# Reshaping a nanobody against a TusA family sulfurtransferase

The nanobody covers a mostly helical surface of its target, a TusA family sulfurtransferase from Sphingobium sp., where nonpolar side chains lie alongside acidic and basic ones. Every structure and binding outcome here is a computed prediction, with no measurement behind it.

Target sequence: MTGVVPSSEDGTPVTVVDARGMRCPWPVLRAAKALREHQAVLIHTDDPRAEVELQALAQERAWAFTVRADGVFFVSRD

Starting nanobody: QVQLQESGGGLVQAGGSLRLSCAASGSTSSFFTMGWYRQAPGKQREFVAISIGTLLFYAGSVKGRFTISRDNAKNTVYLQMNSLEPEDTAVYYCNVDWDDLDYWGQGTQVTVSA

Backbone model:
């Protein structure tokens, strides 16, 4: 089964971006591309640089950024 | 439809410099992602440098030697390559991303001799 989407805090559907096994720039690139089509994404990554890079992307775009767990990040366009 | 034209490749001695250019035509909008990849014979295509919005990313092997920049008025992305090494020999490809479509250039050869 594919397509299971973890709910956001208020039940809003969240697109999952699985970038585990990927290194710079792929976690950030895939998150950014997904955010063009979706208001919020949940990114899974095991690249230790990804948190800082995703936070920088969100800051540049004035998007919300939250650490949900080790290697799991939430980014939303509002 | 977006078309990409790379230029600036060639043969250079180790330690030398080259500046690659990639001009995009067929769109008046700025691209969200513009970047450079390379492929040496018998190897997989690898990331070199990419601009995602205003964020710049570099492969570890080129950090400090290569600089990506863009001129949005000309829809052109550049790669300044300094302190070239023979291991930089490859075909360099321009890539832009526009609205769910990846566009690739035809490639330009860079050859660095010892």

Numbering runs sequentially along each chain, not by an antibody scheme. Target residues are identified as such, and all others belong to the binder. Each round makes one or two swaps in the current lead, the best design so far.

## Round 1: D97W and W98Y

Could D97W with W98Y weaken the interaction? Yes, it likely does. In the CDR3 loop, Asp97 forms salt bridges with target Lys33 and Arg36, while Trp98 has no steady partner. The variant cannot be placed reliably on the target. Lost charge pairing or added bulk may contribute, but neither swap is tested alone.

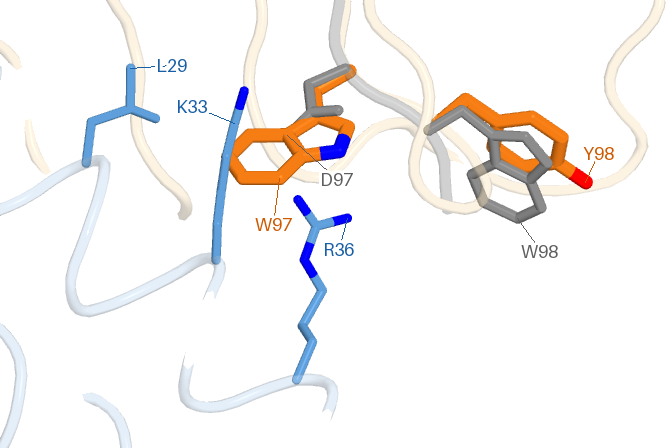
D97W and W98Y laid onto the earlier pose, with old side chains gray, new ones orange, and target Leu29, Lys33 and Arg36 blue. The close-ups each come from a single predicted structure, whose polar contacts are dashed; the text follows the consensus of the predictions, so the two can differ.

## Round 2: T54K and L55E

Do T54K and L55E enhance binding? No, they are predicted to reduce it. In CDR2, Thr54 hydrogen-bonds to target Glu60, and Leu55 rests against target Ala56 and Leu57. No dependable binding mode emerges afterward. Lysine could in principle pair with the acid, but glutamate is probably a poor replacement at the nonpolar contact.

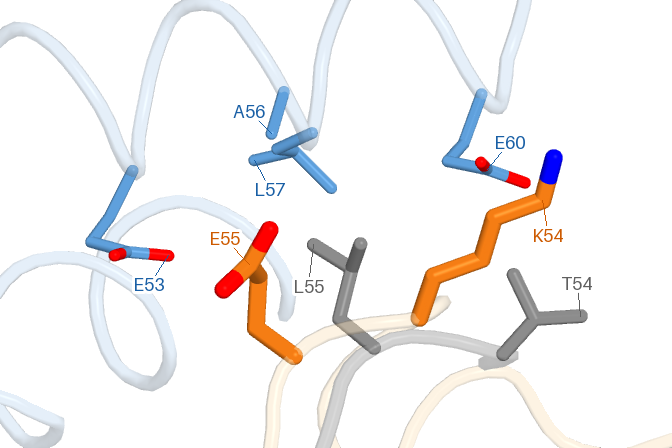
T54K and L55E near target Glu53, Ala56, Leu57 and Glu60.

## Round 3: D97Y

What does D97Y do to the strength of the complex? It is predicted to weaken it. Neutral tyrosine cannot keep the salt bridges to target Lys33 and Arg36, and the binder's placement becomes uncertain. The starting design seems to rely on that attraction.

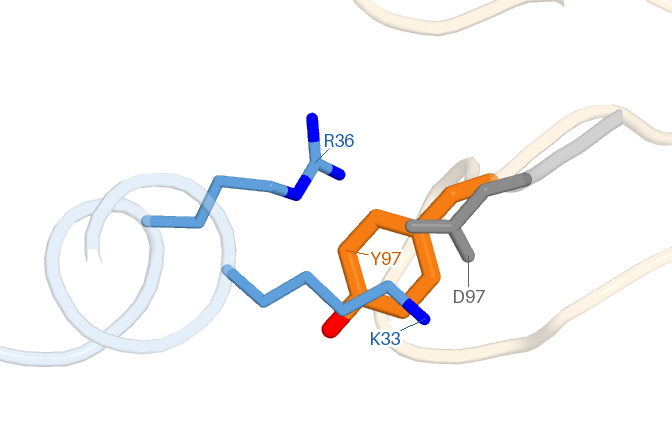
D97Y beside target Lys33 and Arg36.

## Round 4: D97S

Could D97S loosen the binder's hold? Yes, that is the prediction. Serine is small and polar, yet it too leaves the docking unresolved. This suggests that losing the charge opposite target Lys33 and Arg36 hurts even without added bulk. The starting design remains the current lead.

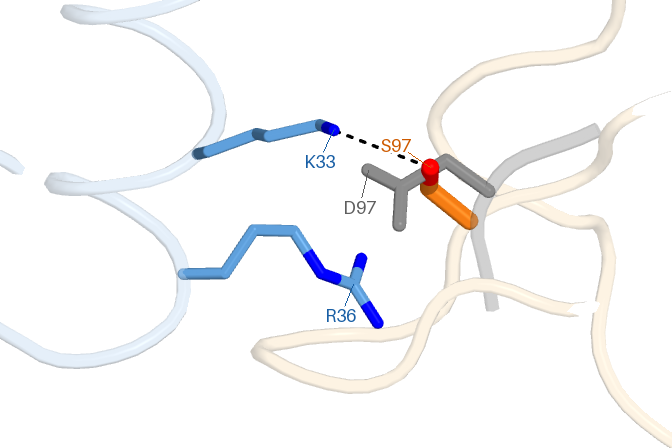
D97S beside target Lys33 and Arg36.

## Round 5: T33I and T54S

Do T33I and T54S improve binding? Yes, predicted binding improves, and both swaps enter the current lead. In CDR1, Thr33 touches only target Leu29, whereas Ile33 also reaches target Ala32 and Lys33. Ser54 keeps both hydrogen bonds to target Glu60 but gives up threonine's packing there.

Nearby, Phe32 trades target Ala32 for target Leu57, Ile50 leaves target Pro25, and Leu55 leaves target Ala56. Isoleucine's broader nonpolar cover of the helix is a plausible source of the gain, though the swaps arrive together.

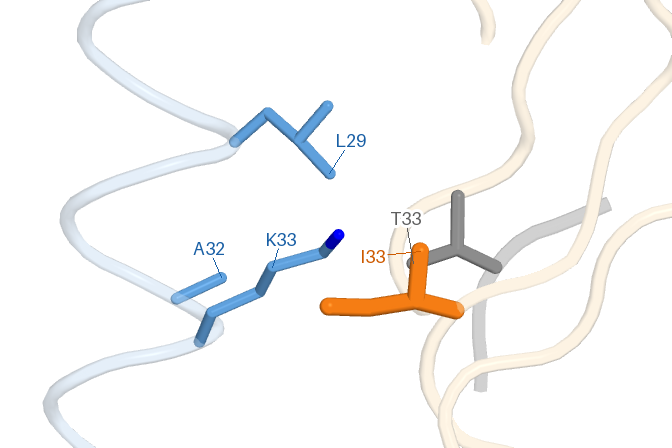
T33I beside target Leu29, Ala32 and Lys33.

## Round 6: F32L and D100R

What do F32L and D100R do to the complex? They are expected to strengthen it, and both carry forward. Phe32 in CDR1 contacts target Arg36, Leu57, Arg61 and Trp63. The smaller Leu32 keeps only target Arg61, while Ile52 gains target Leu57.

In CDR3, Asp100 puts a negative charge beside target Glu37, and Arg100 touches the same residue without that repulsion. Relieving it may outweigh the lost aromatic contacts, but the two effects cannot be separated.

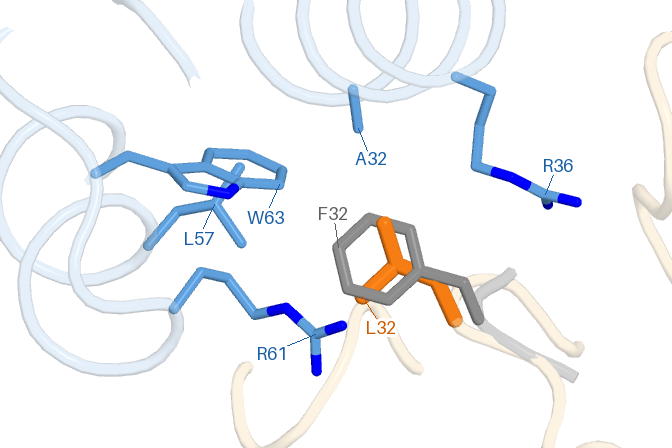
F32L among target Ala32, Arg36, Leu57, Arg61 and Trp63.

## Round 7: F57W and D99N

Could F57W with D99N weaken the interaction? Yes, likely by a wide margin. Phe57 in CDR2 lies against target Cys24, Pro25 and Glu53. Trp57 loses the cysteine, gains target Val28 and hydrogen-bonds to target Glu53, while Ile50 and Ile52 also gain contacts. CDR3 position 99 only grazes target Arg36 either way. These contacts do not explain so large a drop.

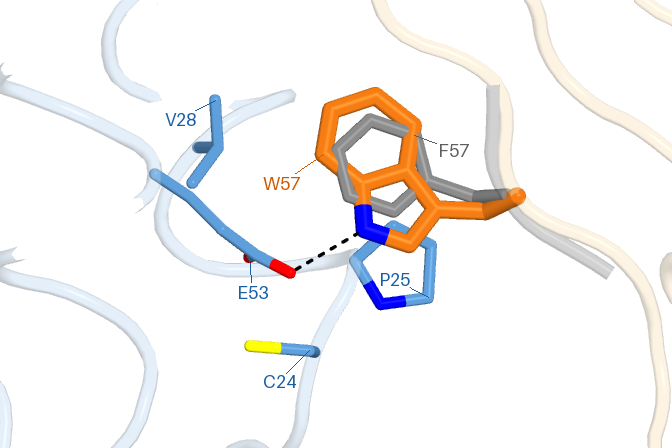
F57W near target Cys24, Pro25, Val28 and Glu53.

## Round 8: I50V and I52S

Do I50V and I52S enhance binding? No, computed binding falls sharply. Both CDR2 isoleucines touch target Leu29, and Ile52 also meets target Val28 and Leu57. The variant has no trustworthy pose. Shortening both side chains and making one polar probably leaves this hydrophobic patch poorly covered.

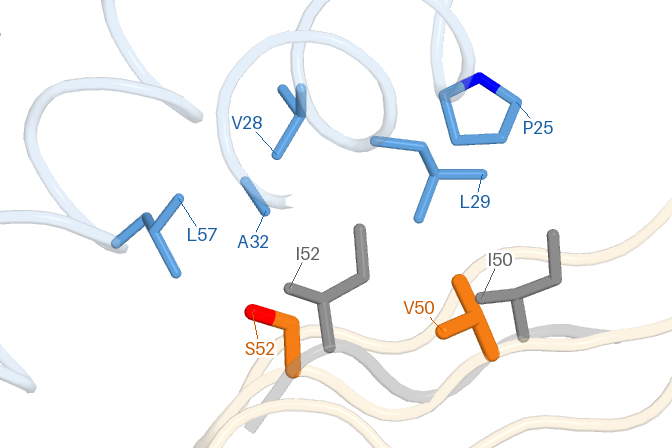
I50V and I52S near target Pro25, Val28, Leu29, Ala32 and Leu57.

## Round 9: L55Y and R100H

What do L55Y and R100H do to the strength of the complex? They weaken it greatly in the prediction. Leu55 sits against target Leu57 and Arg100 against target Glu37, but their replacements cannot be located with confidence. Tyrosine may be too bulky, and the shorter, mostly neutral histidine may suit the acid less well.

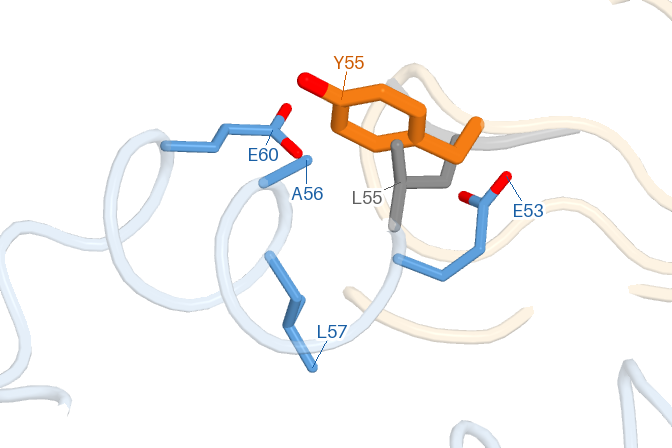
L55Y near target Glu53, Ala56, Leu57 and Glu60.

## Round 10: L55D and W98P

Could L55D with W98P weaken binding? Yes, a severe loss is expected. Aspartate replaces a nonpolar partner of target Leu57, near the acidic target Glu53 and Glu60. Trp98 merely brushes target Arg36, but proline could distort CDR3. Without a reliable structure for the variant, either explanation remains possible.

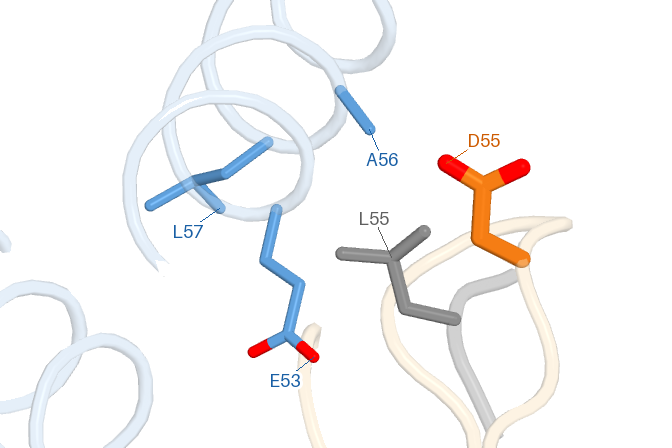
L55D near target Glu53, Ala56 and Leu57.

## Round 11: L32F and D97K

Do L32F and D97K tighten binding? No, it is predicted to be far weaker. In the current lead, Leu32 touches target Arg61, while Asp97 contacts target Lys33 and makes a backbone hydrogen bond with target Arg36. The new contacts are uncertain. Lysine plausibly repels those basic neighbors, although restoring phenylalanine may also cost something.

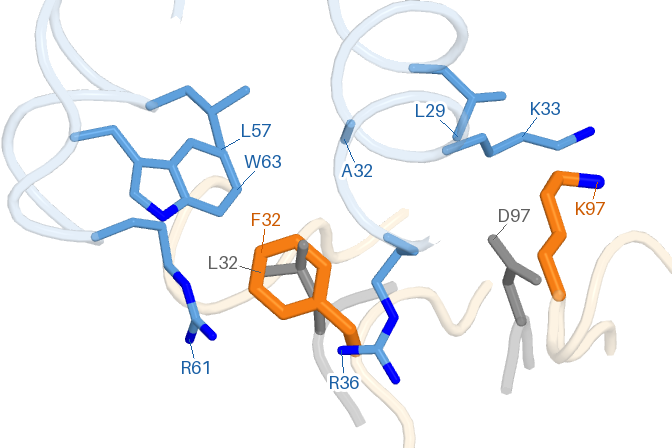
L32F and D97K with target residues including Lys33, Arg36 and Arg61.

## Round 12: D97Y

What does D97Y do to the complex in the current lead? It is predicted to strengthen it, and the swap is kept. Tyr97 lies against both target Lys33 and Arg36, whose long, positively charged side chains can suit an aromatic ring. Ile52 gains target Ala32, and Arg100 adds a backbone hydrogen bond with target Glu37, although Asp99 now sits near that same acid.

The identical swap fares worse in round 3. The changes adopted since then may anchor the binder well enough to trade charge for packing, so a rejected swap can deserve another try once its surroundings change.

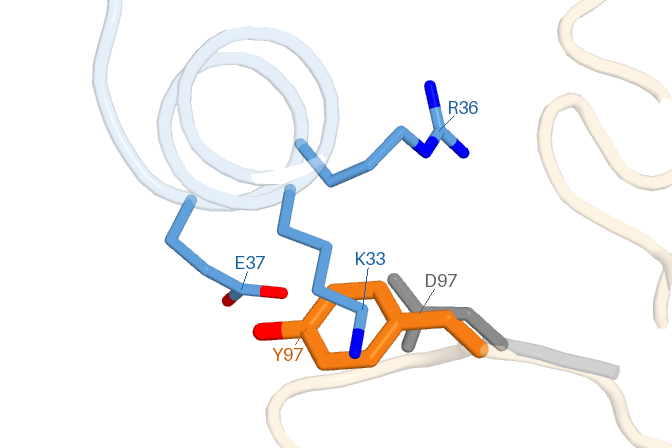
D97Y beside target Lys33, Arg36 and Glu37.

## Round 13: Y97V

Could Y97V weaken the interaction? Yes, it likely weakens it a great deal. Val97 still touches target Lys33 but misses target Arg36. Ile52 loses target Ala32, and Arg100 loses its backbone hydrogen bond with target Glu37. A short nonpolar side chain apparently cannot match the ring's reach.

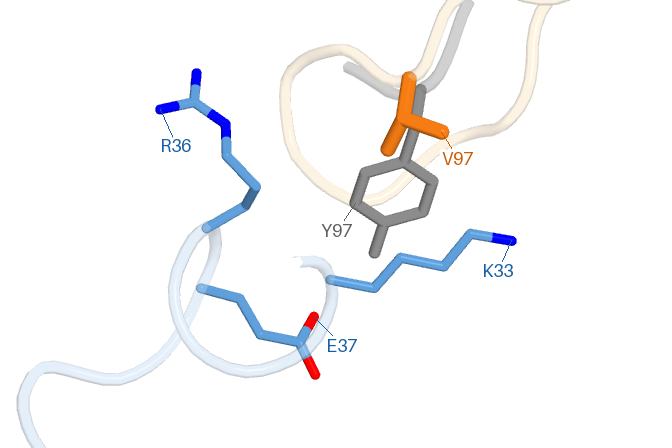
Y97V beside target Lys33, Arg36 and Glu37.

## Round 14: Y97N

Does Y97N enhance binding? No, modelled binding drops steeply. Asn97 also keeps only target Lys33, while Leu32 loses target Arg36 and Ile52 loses target Ala32. Since polar and nonpolar replacements both fall short, tyrosine's size and flat surface probably matter.

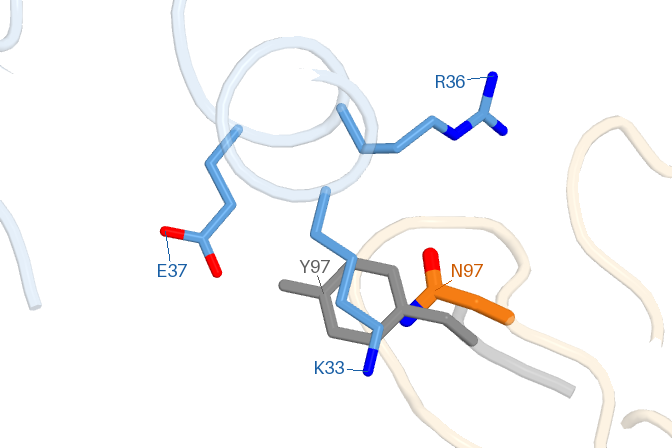
Y97N beside target Lys33, Arg36 and Glu37.

## Round 15: I52S

What does I52S alone do to the complex? It is expected to weaken it drastically. Ile52 spans target Val28, Leu29, Ala32 and Leu57, and with serine no convincing arrangement is found. This isolates one swap from round 8 and supports the idea that the patch needs hydrophobic bulk at position 52.

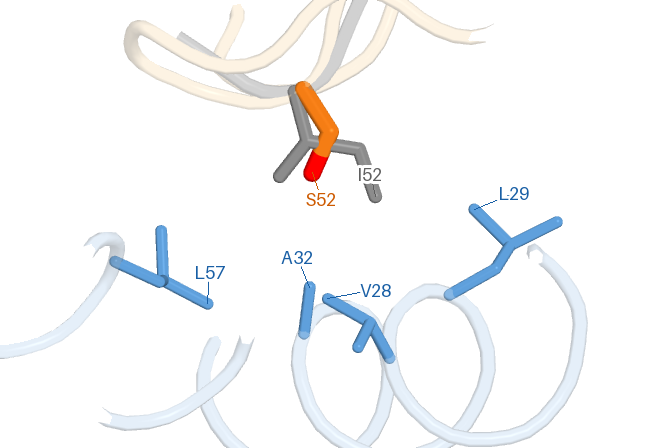
I52S laid onto the earlier pose, with target Val28, Leu29, Ala32 and Leu57.

## Round 16: Y97D and D99K

Could Y97D with D99K weaken the interaction? Yes, the predicted loss is large. Asp97 touches target Lys33 but not target Arg36, which Lys99 only skims. The repulsion between Asp99 and target Glu37 disappears, but so do the contacts that Ile52 and Arg100 gain in round 12. Removing that like charge apparently does not repay the loss of tyrosine.

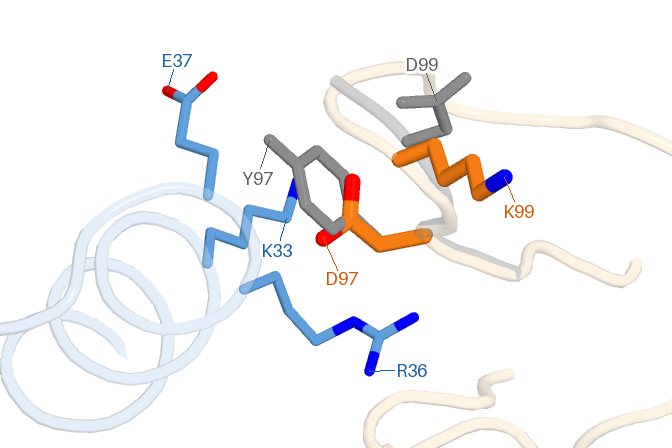
Y97D and D99K near target Lys33, Arg36 and Glu37.

## Round 17: S54T

Does S54T enhance binding? No, predicted binding stays about the same, and the current lead keeps serine. Both residues make the same hydrogen bonds to target Glu60. Threonine's extra methyl group adds packing without evident benefit.

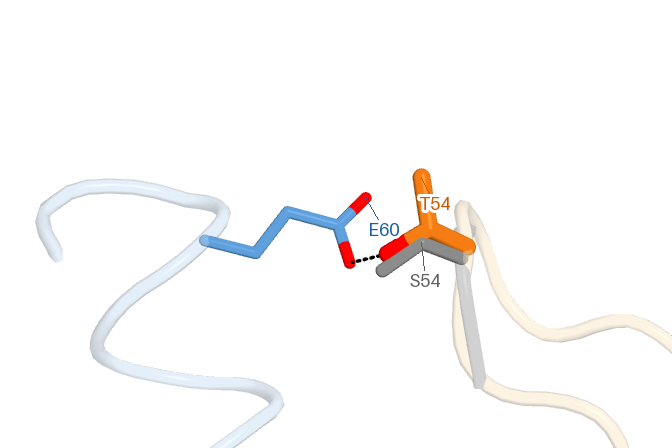
S54T beside target Glu60.

## The resulting design

The best design comes from round 12. It carries F32L, T33I, T54S, D97Y and D100R, and is predicted to bind far better than the starting nanobody.

Final sequence: QVQLQESGGGLVQAGGSLRLSCAASGSTSSFLIMGWYRQAPGKQREFVAISIGSLLFYAGSVKGRFTISRDNAKNTVYLQMNSLEPEDTAVYYCNVYWDRLDYWGQGTQVTVSA

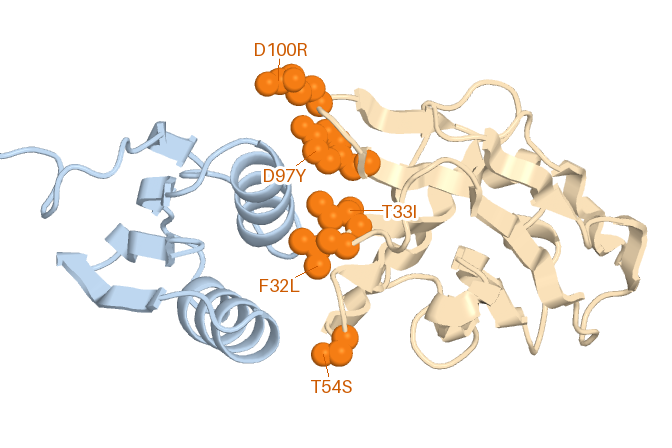
The final complex, with the target pale blue, the binder pale orange, and side chains that differ from the start as orange spheres.

## What this target wants from a binder

The predictions favor a hydrophobic center, with Ile33, Ile50, Ile52 and Leu55 covering target Val28, Leu29, Ala32 and Leu57. Beside it, Phe57 and framework Phe47 cover the region around target Pro25.

Around that center, they favor serine or threonine at 54 for target Glu60, arginine at 100 for target Glu37, and leucine at 32 against target Arg36 and Arg61. The unchanged Asp102 pairs with target Lys33. With these in place, position 97 does best with tyrosine spanning target Lys33 and Arg36, although the starting design prefers aspartate.

The predictions argue against serine at 52 and against shrinking Tyr97. Charged or aromatic residues at 55, lysine at 97 and tryptophan at 57 also look unfavorable, though each appears only alongside another swap.